# A minibinder for an LXG domain protein

The surface covered by the binder ran from the target's N-terminal helix, across a loop and a short strand, to the helices of its C-terminal half, mixing leucines and valines with small polar side chains. The target was an LXG domain-containing protein from Planococcus halotolerans, possibly a single domain of it.

Target sequence: MTGLEELNKKLSDLQSNANSISGQNSVPLNELFTRKFMESNTKGFTDISSFFDASPFVLEKQEDLNSIPADELDIYVSKNTLFNSWKEMLSKAGSEWTVKQLGL

The binder had 65 residues, forming a short strand and two helices.

Starting binder sequence: DEIRGKIKEARKIILSIIILIIALLIFILEILERNAENEEDRRLLREIKDKAERLFVQFPEILNQ

This is the structural model for those sequences.
């Protein structure tokens, strides 16, 4: 009985959490790339700001990422993280963020 | 932009996987409901199954957001 009651509660929580992220299309970089994510997946960084500060790229705001040549960003990411590209790093962070928001 | 697009893509992938898991859960809950030892358990299993079925319908709508 306790296991079924727990499952019932988890489905209720999942429904609520899914509703809360419905239509959410923008996530701040520091929410996406948590301290835990950075510590687990990069070579010596604890936050996304320091990760880019150590890079050759000049970034004053999040939108400036869109102007970095993809091949240069991929080289920096592959050298300093467990990922082969920026898109792979983004995909992993986005997946972990979504799982977290759903309470899983 | 590219970051927003990639996060939206990752969200869709995770939600699609969860939809498949919910479908499997519904199948298992049908079996458990049929084989329940008492009416209290059967009622609870039916309640859980109905909730899973509502989630199964709801999640594709979230993907379109």
């Amino acid at each position: 009985m306790t296991g079924l009651e727990e499952l019932n509660k988890k489905l209720s929580d999942l429904q609520s959490n899914a509703n809360s992220i419905s239509g959410q299309n923008s996530v701040p970089l520091n929410e996406l790339f948590t301290r835990k994510f950075m510590e687990s997946n990069t070579k010596g960084f604890t936050d996304i700001s320091s990760f880019f500060d150590a890079s050759p790229f000049v970034l004053e705001k999040q939108e400036d990422l869109n102007s970095i040549p993809a091949d240069e960003l991929d080289i920096y990411v592959s050298k300093n993280t467990l990922f082969n590209s920026w898109k792979e790093m983004l995909s992993k962070a986005g997946s972990e963020w979504t799982v977290k928001q759903l309470g899983l | 932009d590219e970051i927003r697009g990639k996060i939206k893509e990752a969200r869709k992938i995770i939600l699609s996987i969860i939809i498949l898991i919910i479908a499997l859960l519904i199948f298992i809950l049908e079996i458990l409901e049929r084989n329940a030892e008492n009416e209290e358990d059967r009622r609870l299993l039916r309640e859980i199954k109905d909730k899973a079925e509502r989630l199964f319908v709801q999640f594709p709508e979230i993907l379109n957001q």

All structures and outcomes here came from prediction, and none from experiment. Each mutant was compared with the template, the best design up to that point.

## I62V

With I62V, the modelled interface deteriorated. In the binder's second helix, I62 had rested against target A18 and S22, whereas the mutant could not be placed reliably. Valine is one carbon shorter and may have fallen short of these small side chains.

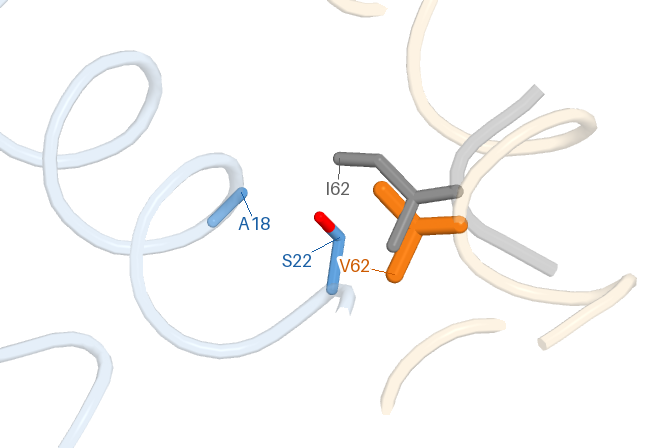
Binder I62V beside target A18 and S22, with the old side chain gray, the new one orange and target residues blue. The close-ups each come from a single predicted structure, whose polar contacts are dashed; the text follows the consensus of the predictions, so the two can differ.

## I48L

The modelled interface deteriorated under I48L. Binder I48, also in the second helix, had fitted against L4, L7 and N8 of the target's first helix, and leucine left the pose uncertain. The two side chains are similar in size but branch differently, so shape probably mattered here.

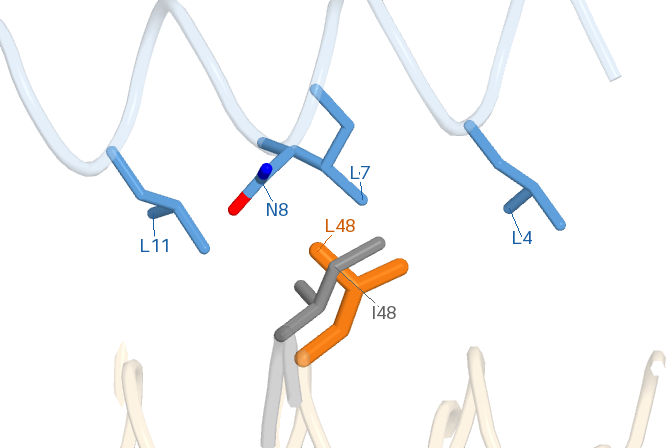
Binder I48L with target L4, L7, N8 and L11.

## Q65E

Q65E left the modelled interface essentially unchanged. The binder's terminal glutamine had only brushed target S22, G23 and N25. Glutamate lay against S22 and hydrogen-bonded to it and to the G23 backbone. Losses elsewhere, including the bond from binder R11 to target N25, may have offset these gains.

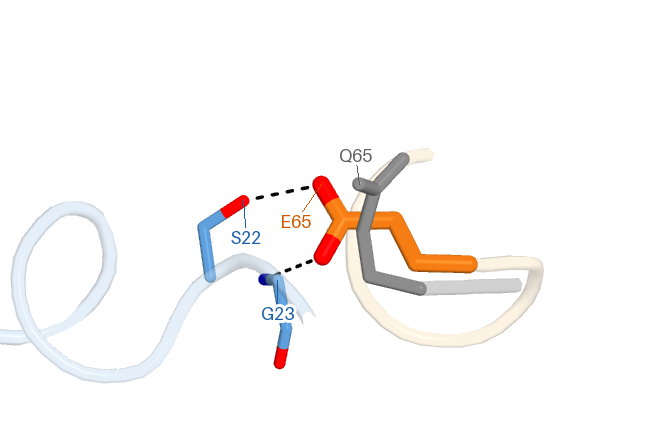
Binder Q65E next to target S22 and G23.

## Q65L

Q65L made the modelled interface deteriorate, and no dependable pose emerged. Unlike glutamine or glutamate, leucine has no side-chain group that can hydrogen-bond, which may have suited it poorly to the polar loop around target S22 and G23.

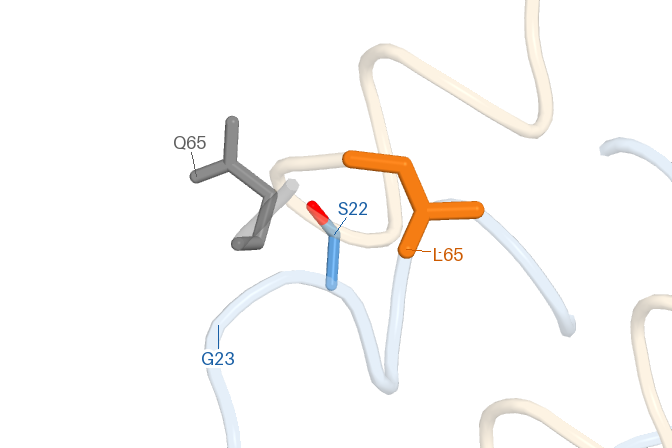
Binder Q65L near target S22 and G23, with the mutant laid onto the template's pose.

## Q58Y

On mutation of Q58 to tyrosine (Q58Y), the modelled interface deteriorated. The glutamine, in the binder's second helix, had grazed target Q15. The mutant's placement was too uncertain to yield contacts, although a rigid ring may have been hard to accommodate against the target helix.

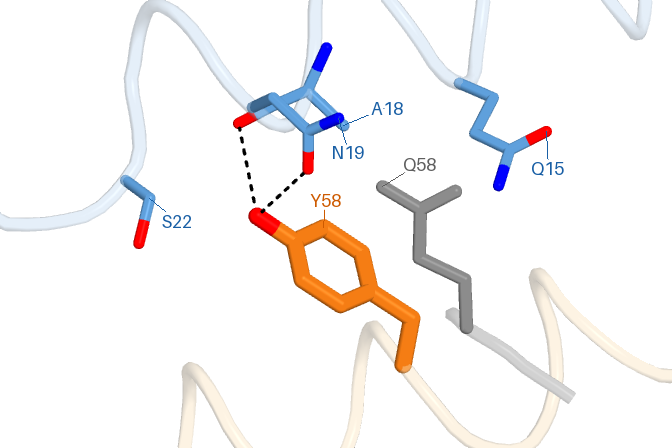
Binder Q58Y with target Q15, A18, N19 and S22.

## E40R

E40R made no appreciable difference to the modelled interface. Neither side chain at this second-helix position kept in touch with the target, which probably explains why reversing the charge mattered so little. The starting design remained the template.

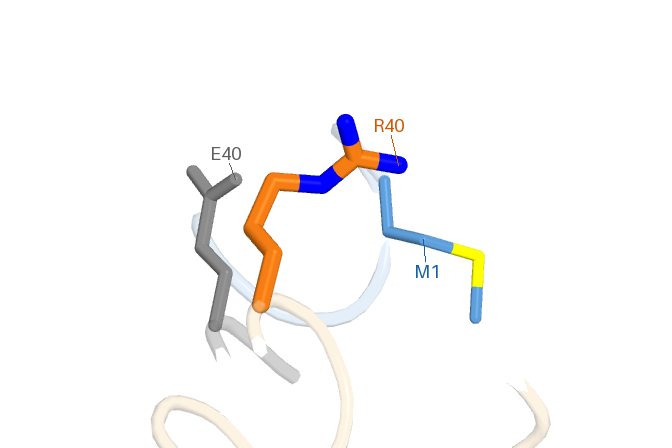
Binder E40R and target M1.

## K6D

With K6D, the modelled interface improved greatly, and the mutant became the template. In the binder's short strand, K6 had lain against target K87 and L90, whereas aspartate only skimmed N25 and L90. Meanwhile binder I3 left target L90, reached L59 and K61, and formed a backbone hydrogen bond with L29.

Aspartate itself contributed little contact. Removing a long, positive side chain from beside target K87 may instead have let the binder's N-terminal segment settle along the target strand.

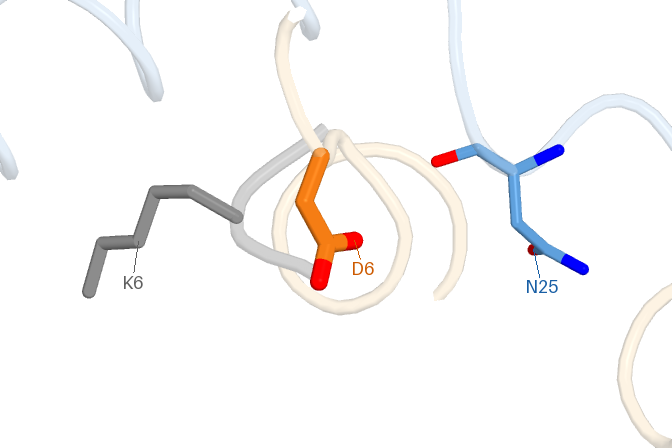
Binder K6D near target N25, with the previous binder laid onto the new pose.

## E2T

The modelled interface held steady with E2T. Glutamate in the binder's N-terminal loop had leaned on target P28, and the shorter threonine made only glancing contact with P28 and Q62. This peripheral contact appeared dispensable.

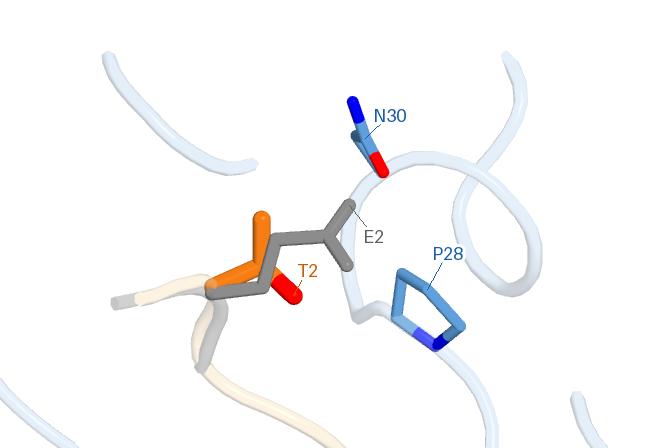
Binder E2T with target P28 and N30.

## Q58L

Q58L improved the modelled interface and joined K6D in the template. Where the binder's glutamine had grazed target Q15, leucine lightly touched Q15, A18 and N19. Such faint contacts explained little. Leucine favors helices and may have offered a nonpolar surface without the bulk of tyrosine, though tyrosine had been tested in an earlier template.

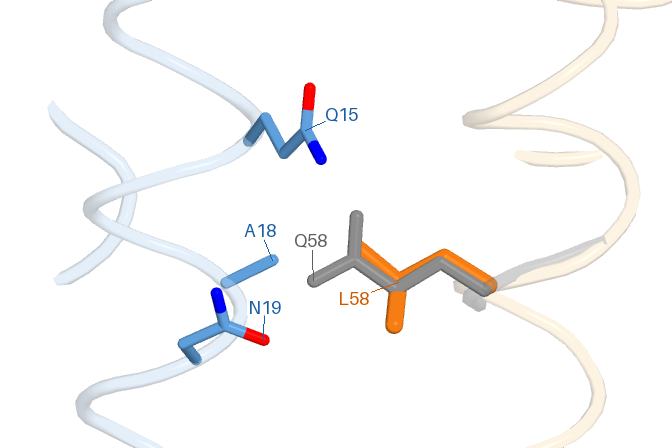
Binder Q58L beside target Q15, A18 and N19.

## I18F

After I18F, the modelled interface was much as before. In the binder's first helix, I18 had met L104 at the target's C-terminus, and phenylalanine reached L102 as well. The added nonpolar contact brought no clear benefit.

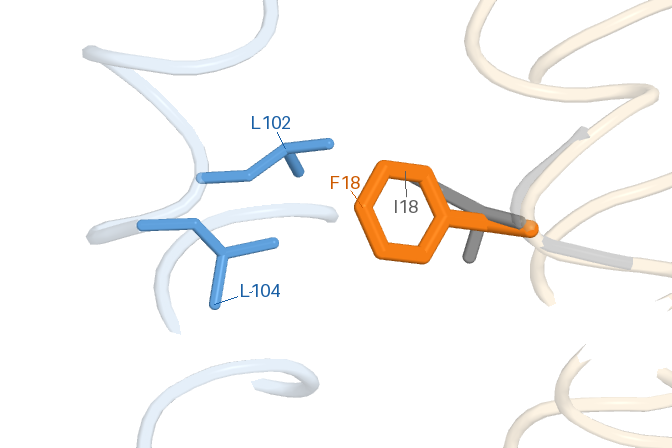
Binder I18F with target L102 and L104.

## I18V

I18V likewise left the modelled interface about level. Valine traded isoleucine's contact with target L104 for marginal ones with L14, L102 and L104. Since larger and smaller nonpolar residues both served, this binder position seemed to demand no exact fit.

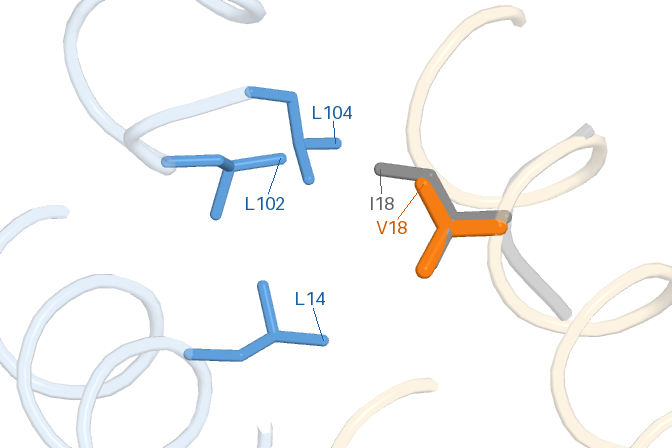
Binder I18V among target L14, L102 and L104.

## A10G

The modelled interface improved with A10G, which was carried forward alongside K6D and Q58L. Alanine in the binder's first helix had sat against target S91 and G94, whereas glycine made a backbone hydrogen bond to S95. Elsewhere, binder L44 gained contact with target N8 and binder I62 with S22, while binder R11 and Q65 lost some contacts around the target loop.

Glycine usually destabilizes a helix, but here losing the methyl group may have let the binder and target helices approach more closely.

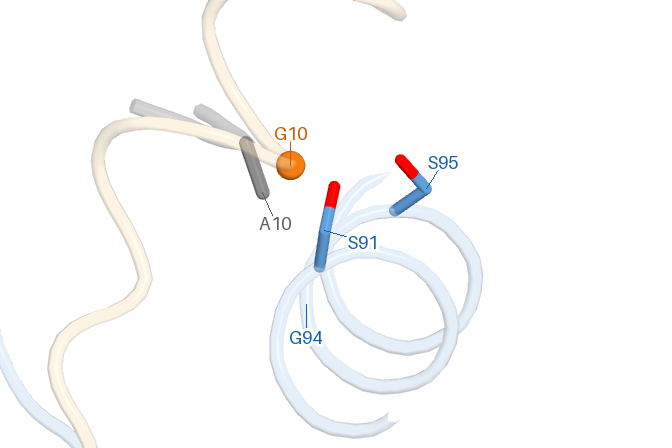
Binder A10G with target S91, G94 and S95.

## G5K

Under G5K, the modelled interface deteriorated sharply. Glycine in the binder's strand had paired with the backbone of target V27, but lysine found no lasting partner. Binder I3 lost its hold on target L29 and L59 and returned to L90, while binder D6 moved against K87 and L90.

Much of the rearrangement seen with K6D was thus reversed. The strand pairing probably needed glycine's small size or backbone freedom.

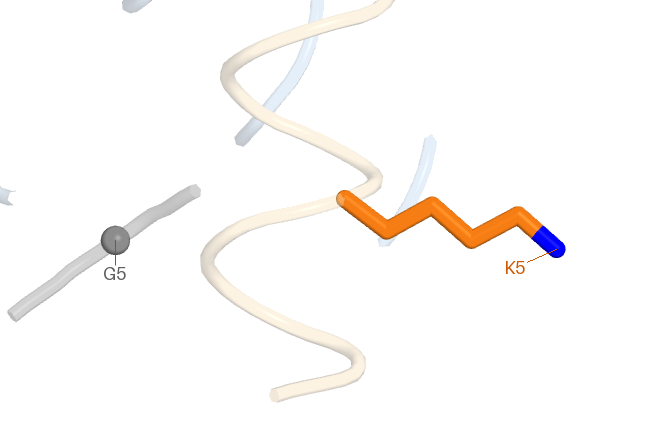
Binder G5K, with the previous binder laid onto the new pose and no target residue close enough to be drawn.

## K51L

K51L had little effect on the modelled interface. From the binder's second helix, lysine had hydrogen-bonded to target N8 and S12 and lain against L11. Leucine gave up those bonds but contacted L11 and S12. Nonpolar contact may have compensated, or the bonds may have been worth little in competition with water.

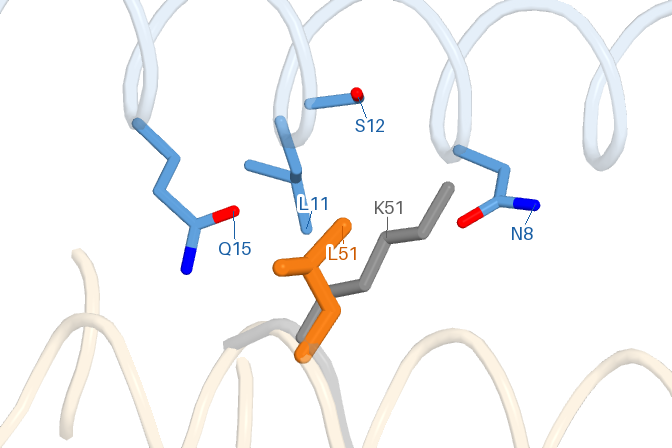
Binder K51L with target N8, L11, S12 and Q15.

## I3N

The modelled interface neither improved nor deteriorated appreciably with I3N. In the binder's N-terminal loop, isoleucine had nestled among target L29, L59, K61, Q62 and L65. Asparagine lost much of that packing but kept the L29 contact and backbone bond, and added a hydrogen bond to the backbone of target L65. The main chain seemed to matter more than a nonpolar side chain.

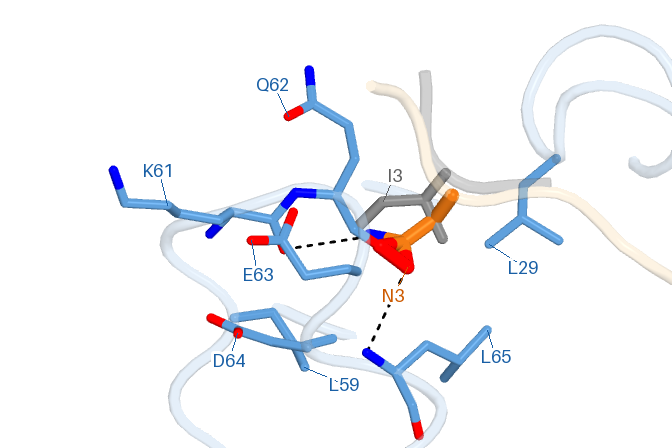
Binder I3N with target L29, L59, K61, Q62, E63, D64 and L65.

## I7V

I7V kept the modelled interface roughly where it was. At the start of the binder's first helix, valine preserved isoleucine's backbone bond with target N25 and its contacts with V27, L32, G94 and W97, losing the one with Q24. The smaller branched side chain apparently filled enough of this largely nonpolar site.

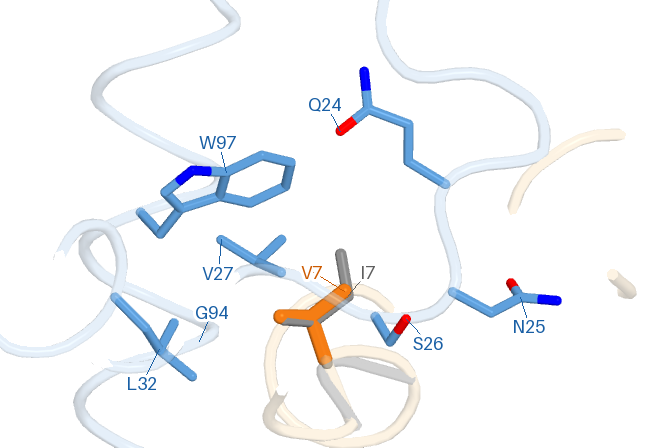
Binder I7V among target Q24, N25, S26, V27, L32, G94 and W97.

## The resulting design

The best design combined K6D, Q58L and A10G. Its modelled interface was greatly improved over the start and was predicted with confidence.

Final binder sequence: DEIRGDIKEGRKIILSIIILIIALLIFILEILERNAENEEDRRLLREIKDKAERLFVLFPEILNQ

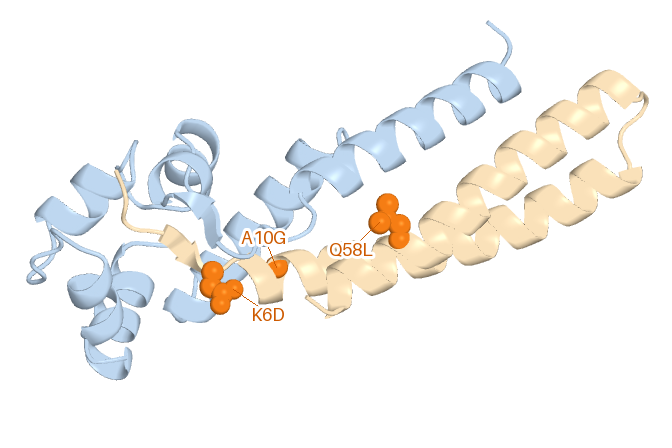
The whole final complex, with the target pale blue, the binder pale orange and side chains that differ from the start shown as orange spheres.

## What this target wants from a binder

The predictions favored backbone pairing along the target's strand and its flanks, with binder positions 3, 5 and 7 bonded to target L29, V27 and N25. Binder R4 and R11 added hydrogen bonds nearby, although neither was mutated. Glycine was preferred to lysine at binder position 5, aspartate to lysine at 6, and glycine to alanine at 10, opposite target G94 and S95. Position 7 accepted either isoleucine or valine, and the untested binder I14 covered target S95, T98 and V99.

Along the target's first helix, the models favored isoleucine at binder positions 48 and 62, leucine at 58 and a polar residue at 65. Binder L44, L45, L55 and F59 completed this nonpolar face but were not varied. Binder positions 2, 3, 18, 40 and 51 tolerated the side chains tried.

The predictions argued against lysine at positions 5 and 6 of the binder's strand, tyrosine at 58 and leucine at 65, and even against the conservative mutations I48L and I62V.